How can a small protein grip a site that offers both the polar backbone of β-strands and a mix of oily and charged side chains? Whatever it covers loses contact with water, so buried polar groups need new partners and nonpolar ones need a matching shape. That is the problem a Rieske 2Fe-2S domain-containing protein from Nostoc poses for a 65-residue minibinder.

The target sequence is: MPDRSVDYLIIQDGPQIAEYAISIICTHLGCTVEWDLEKNQFICPCYGSQYDSQGRVVRGPAKRSLPLITVVVKQNEIHLVDRKPAVDPR

The binder starts as: QTLDELLKDIIKAAKKQGKNPKVFAYKISFSSKKRKEIEAEARKSGGPPIIKISPAELKAMVKQQ

Backbone model:
Amino acid sequence: MPDRSVDYLIIQDGPQIAEYAISIICTHLGCTVEWDLEKNQFICPCYGSQYDSQGRVVRGPAKRSLPLITVVVKQNEIHLVDRKPAVDPR
Amino acid sequence: QTLDELLKDIIKAAKKQGKNPKVFAYKISFSSKKRKEIEAEARKSGGPPIIKISPAELKAMVKQQ
């Protein structure tokens, strides 16, 4: 398996690390989404699906939000836990 | 360096480059060795896979992006 990104880590104003990370896999056909800093959105290059900073669909063809996983900061480390957040931030 | 100090440095560097978004998103990457360790630990614990990222590792990932 190649060494590749599996999620986006989110840093919020504060600054603080968000308690969730966002899947990079577009929910339309599985292309990798890219973060557009100017638009504050994830944009899929394949068919143009757009998602907000929390992974909600704002423009199709995708119909489902990007999956989230849990992020916890412990002992000066970031832990990405492959489990849905207990509290959905959306 | 603490994680809090690193986050402040990351935001400060971005603002110095004229970037002022409310949110920054960075791809998390890890080696095949680290993936094997994560999977082995999950099998031992019986829990979900956990990726642990130190401040030094985060700094390196941000620098590449």

Every structure and binding effect here is computed, not measured. In the starting model, binder strands pair with the target around its Leu9 and Leu80, and the binder's first helix lies against the target loop around Pro15. Each candidate edits the current lead, the best binder so far.

What does Ile28Ser do in the binder's first strand? Predicted affinity decreases sharply. Ile28 makes backbone hydrogen bonds to target Val6 and Asp7 and rests against target Leu9, whereas the serine candidate cannot be placed reliably. Serine has the same backbone groups, so the likely loss is nonpolar bulk.

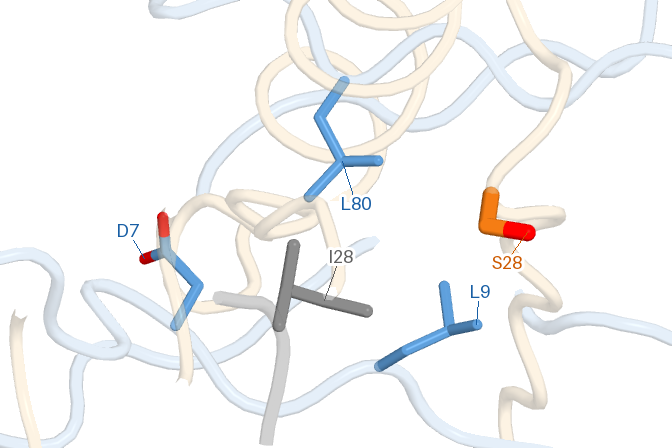
Ile28Ser is overlaid on the earlier pose near target Asp7, Leu9 and Leu80, with the old side chain gray, the new one orange and target residues blue. Dashes in these pictures mark polar contacts in a single prediction; the description keeps to bonds found in a majority of the models.

What about Val23Tyr with Ser29Asn? Predicted binding is essentially unchanged, and the starting design stays. In the loop before the first strand, Tyr23 trades target Trp35 for target Ile10 and Gln12, perhaps an even exchange. Asn29, like the serine, only grazes the target.

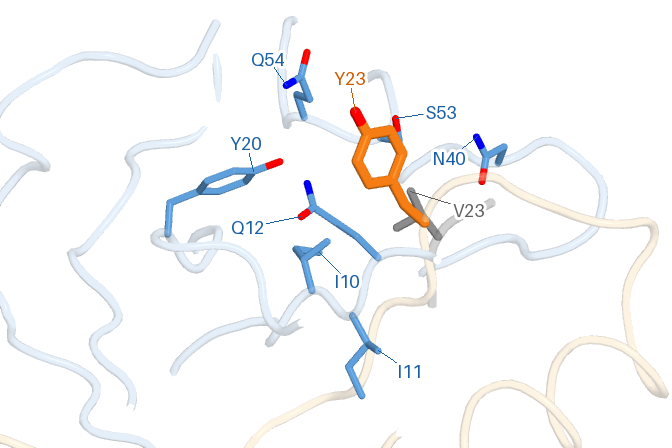
Val23Tyr is shown with target residues including Ile10, Gln12 and Ser53.

How do Leu7Pro and Pro21Gly fare? This candidate scores below the current lead. Leu7 lies against target Ile11, Pro15, Gln16 and Ile17, while proline holds no lasting contact and may distort the first helix. Gly21 also gives up a loop contact with target Leu37, so either edit could be responsible.

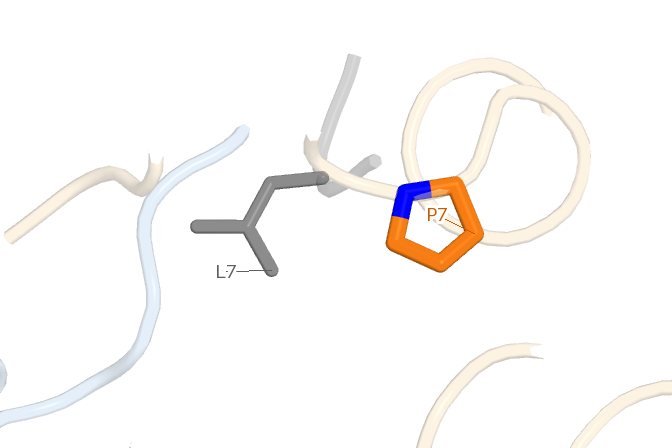
Leu7Pro is shown with the old binder overlaid on the new pose and no target residue near enough to draw.

What follows from Ala25Ile, Lys44Arg and Ile50Thr? Predicted affinity increases, and all three pass into the current lead. On the first strand, Ile25 keeps alanine's contacts with target Tyr8, Trp35 and Phe42 and adds target Ile10, plausibly filling this largely aromatic patch better. Position 44 has no lasting target contact, and Thr50 sits more loosely on target His79 and Val81. This candidate alone cannot apportion the credit.

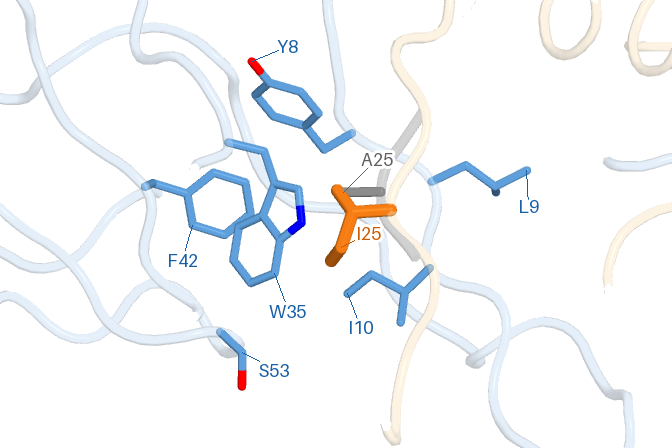
Ala25Ile appears among target Tyr8, Ile10, Trp35 and Phe42.

And Leu7Arg, Tyr26Gln and Leu58Lys together? Predicted binding is greatly reduced, and no dependable bound arrangement emerges. Leu7 and Tyr26 both cover target Ile11 in the current lead, and Leu58, in the third helix, lies near target Leu9 and Ile78. Charged or polar replacements probably suit these oily surroundings poorly.

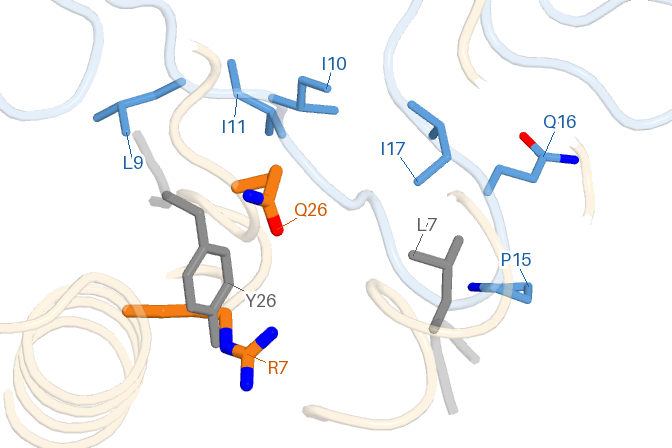
Tyr26Gln and Leu7Arg are drawn with target Leu9, Ile11, Pro15 and Ile17.

Where do Ile10Leu and Phe24Ile leave the design? It scores below the current lead. Leu10, in the first helix, draws back from target Ile11, although Ile24 keeps the backbone hydrogen bond to that residue. Contacts with target Pro15, Ile17 and Leu37 also disappear, suggesting that shape matters even among hydrophobic side chains.

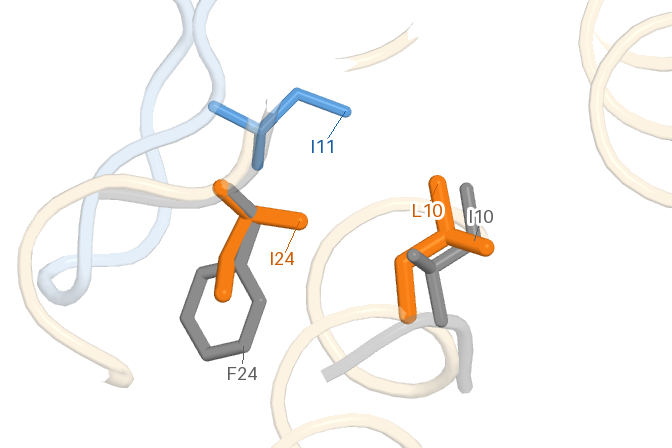
Phe24Ile and Ile10Leu are shown beside target Ile11.

What happens with Lys22Leu, Thr50Ile and Ile53Ala? Predicted affinity decreases. Leu22 gains a backbone hydrogen bond to target Asp13, and Ile50 settles back onto target His79 and Val81. However, Ala53 in the second strand leans on target Ile78 instead of Leu80, and the first helix loses target Ile17. These losses may outweigh the gains.

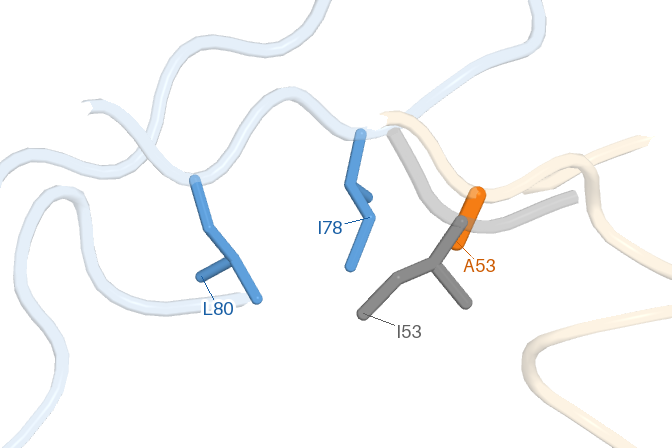
Ile53Ala is shown with target Ile78 and Leu80.

How does Lys8Arg compare? Predicted binding is about the same, so the edit is not kept. Both long, positively charged side chains reach from the first helix to target Pro15.

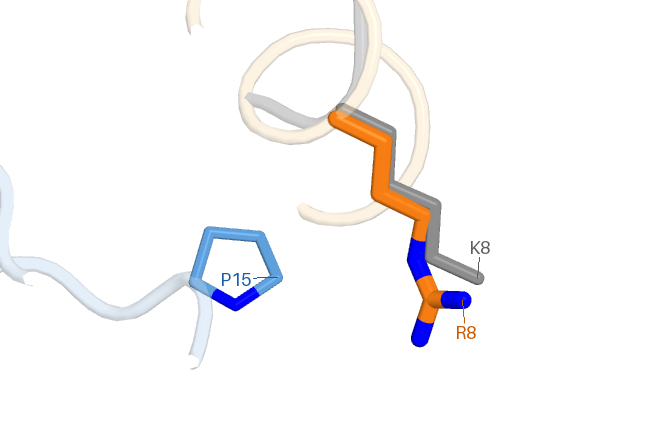
Lys8Arg appears next to target Pro15.

What does Ile25Ala do on its own? Predicted binding is reduced. Alanine still meets target Tyr8, Trp35 and Phe42, but both it and binder Val23 lose target Ile10. This reversal isolates position 25 and supports isoleucine as a source of the earlier gain, probably through fuller packing.

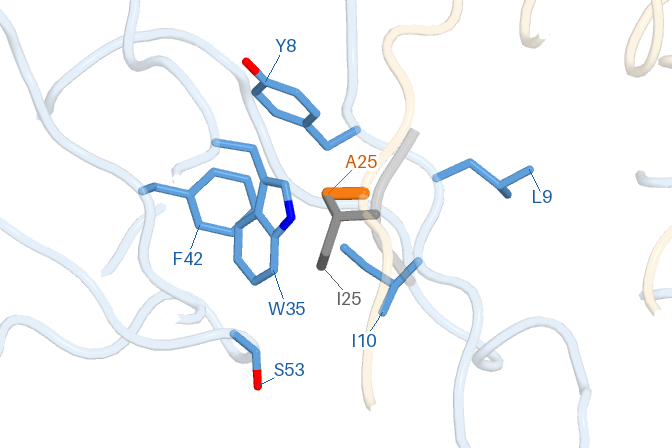
Ile25Ala is drawn among target Tyr8, Ile10, Trp35 and Phe42.

What comes of Ile25Gln, Pro48Met and Ile53Asn? The candidate scores far below the current lead and has no trustworthy placement. Polar amides replace the isoleucines facing the target's aromatic patch and its Leu80, where they would probably lack hydrogen-bond partners. Replacing the loop proline that touches target Val81 may add to the cost.

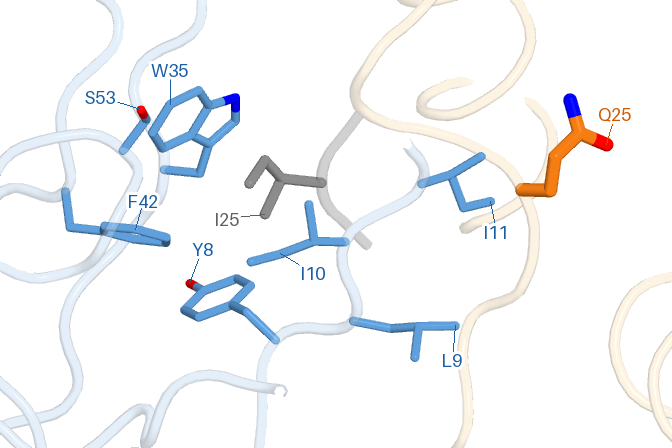
Ile25Gln is overlaid on the earlier pose near target Tyr8, Ile10, Trp35 and Phe42.

What is the effect of Ile10Phe? Predicted affinity decreases. Binder Ile10 rests on target Ile11, but phenylalanine finds no stable contact, and neighbouring binder Ile11 loses the same partner. The rigid ring may not fit where the helix meets the target strand.

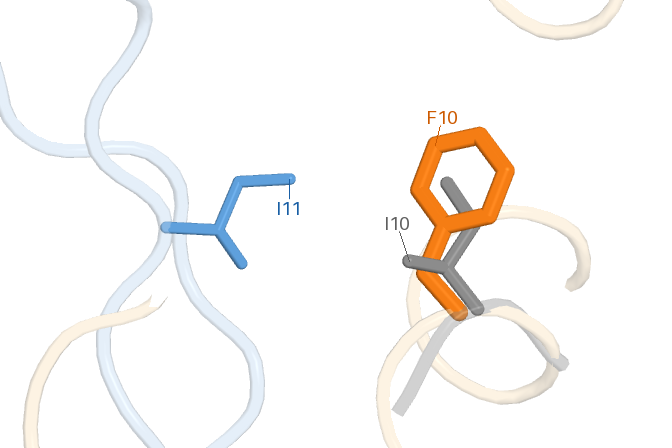
Ile10Phe is shown with target Ile11.

How about Phe24Tyr with Ser29Glu? Predicted binding is improved, and this becomes the current lead. Where serine touches target Ser5, Glu29 lies against target Arg4 and Val6 and forms a salt bridge with the arginine. Tyr24 simply retains the backbone bond to target Ile11. The charge pair is the more visible explanation, though neither edit is tested alone.

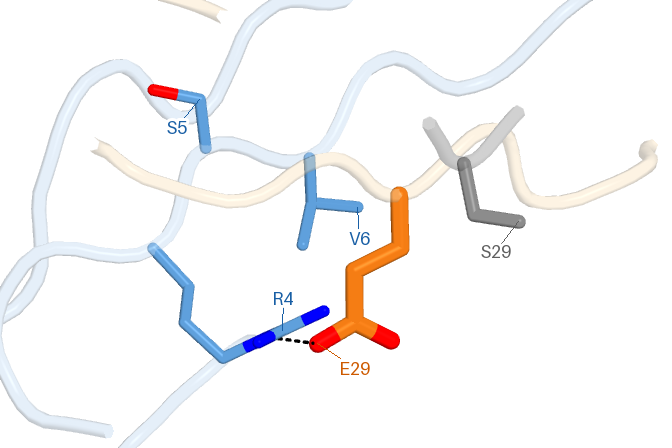
Ser29Glu appears with target Arg4, Ser5 and Val6.

What does Thr2Ser bring? It leaves predicted binding practically unchanged and is not carried forward. Either residue, near the binder's N-terminus, merely brushes target Asn76.

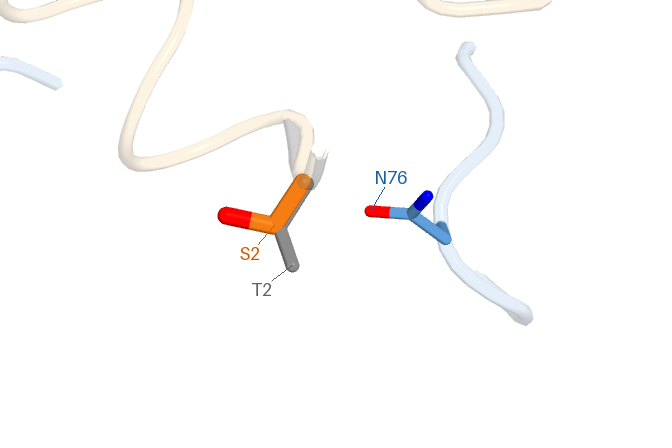
Thr2Ser is drawn near target Asn76.

How does the design respond to Leu3Phe and Ile53Leu? Predicted affinity decreases. In the first helix, Phe3 keeps target Ile17 and Ile78 but loses target Val73 and the backbone hydrogen bond to target Asn76. Leu53 shifts from target Leu80 to Ile78. Both remain hydrophobic, so altered fit is the likelier cause.

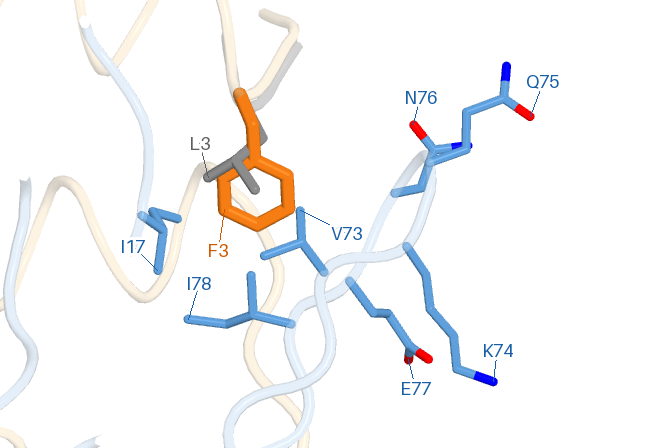
Leu3Phe is shown among target Ile17, Val73, Asn76 and Ile78.

What about Arg35Thr and Leu58Ile? Predicted binding is strongly reduced. Ile58 keeps target Ile78 but lets go of target Leu9, while position 35, in the second helix, only skims the target before and after. Threonine does remove a positive charge near target Asp82, but the modest contact changes do not explain so large a drop.

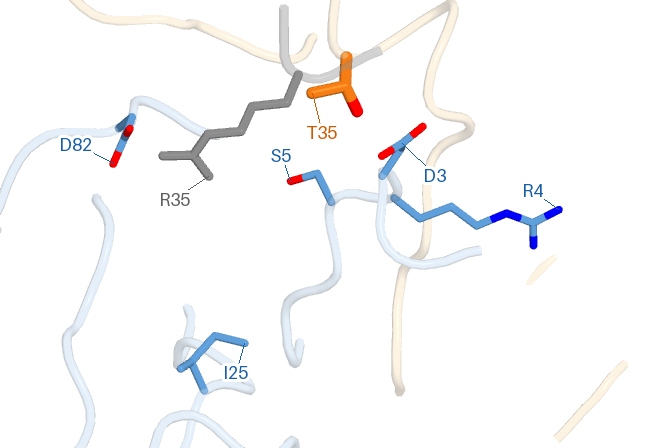
Arg35Thr is drawn with target Asp3, Arg4, Ser5 and Asp82.

Where do Ile10Leu, Glu29Asp and Ile53Phe land? Together they score far below the current lead. Asp29 keeps the negative charge but loses the salt bridge to target Arg4, presumably because it is shorter. Leu10 again loosens from target Ile11. Phe53 contacts target Ile78 and Leu80, and its share in the result is unclear.

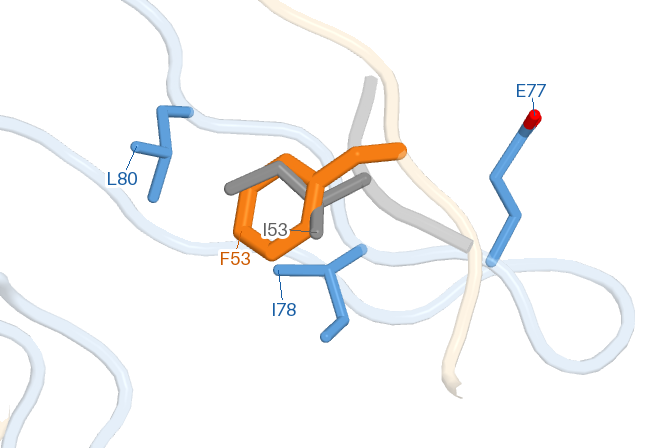
Ile53Phe appears beside target Glu77, Ile78 and Leu80.

What results from Ile11Leu, Thr50Ile and Lys52Leu? Predicted affinity decreases steeply, leaving the bound position uncertain. In the current lead, binder Ile11 touches target Ile11, and Thr50 and Lys52 both meet target His79. Earlier designs dock with Ile50, which casts more suspicion on the other two edits.

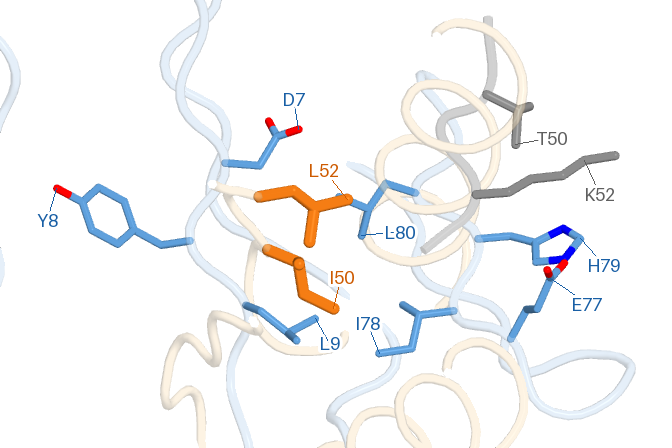
Thr50Ile and Lys52Leu are overlaid on the earlier pose, with target residues including Glu77, His79 and Leu80.

What does Ile28Leu do? Predicted affinity increases, and the edit is kept. Leucine preserves the backbone bond to target Asp7 and the contact with target Leu9, while binder Phe30 takes over the contact with target Leu80. Moving the side chain's branch point may let these neighbours fit together better.

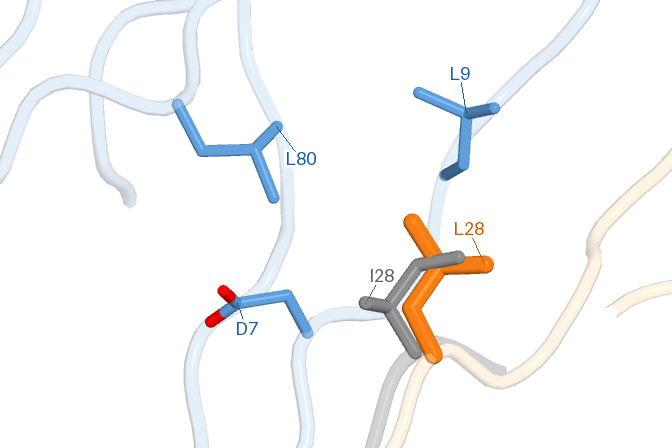
Ile28Leu is shown with target Asp7, Leu9 and Leu80.

Which design is best overall? This last candidate, carrying Phe24Tyr, Ala25Ile, Ile28Leu, Ser29Glu, Lys44Arg and Ile50Thr, scores far above the start in predicted binding.

Its sequence is: QTLDELLKDIIKAAKKQGKNPKVYIYKLEFSSKKRKEIEAEARRSGGPPTIKISPAELKAMVKQQ

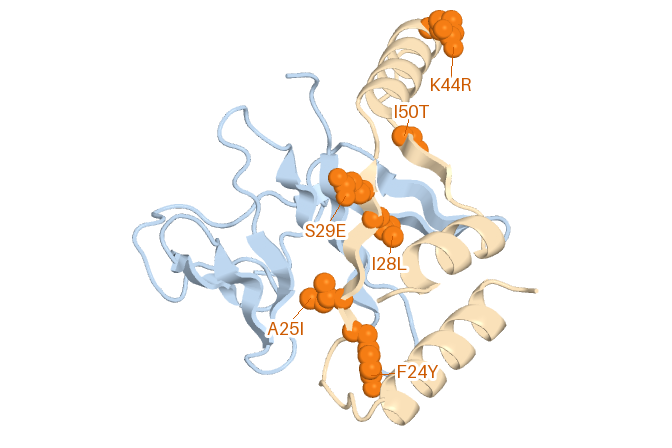
The final complex shows the target in pale blue and the binder in pale orange, with side chains that differ from the start as orange spheres.

So what does this target want from a binder? The predictions favor backbone pairing along two stretches: binder residues 24 to 30 with target Ser5 to Ile11, and binder residues 49 to 53 with target Ile78 to Asp82. Well-fitted nonpolar side chains accompany that pairing. Single edits support binder Ile25 on the aromatic patch, Leu28 against target Leu9, and isoleucine over phenylalanine at binder position 10. Combined edits suggest, less firmly, keeping binder Leu3, Leu7, Tyr26, Ile53 and Leu58.

Around this core, the predictions favor complementary charges with enough reach. Binder Glu29 pairs with target Arg4, and the final model also joins binder Lys27 to target Glu34 and binder Arg35 to target Asp82. They disfavor polar or charged groups on the oily patches, proline within the first helix, and aromatic rings in place of the aliphatic side chains at binder positions 3, 10 and 53, though most of these warnings come from edits made in combination.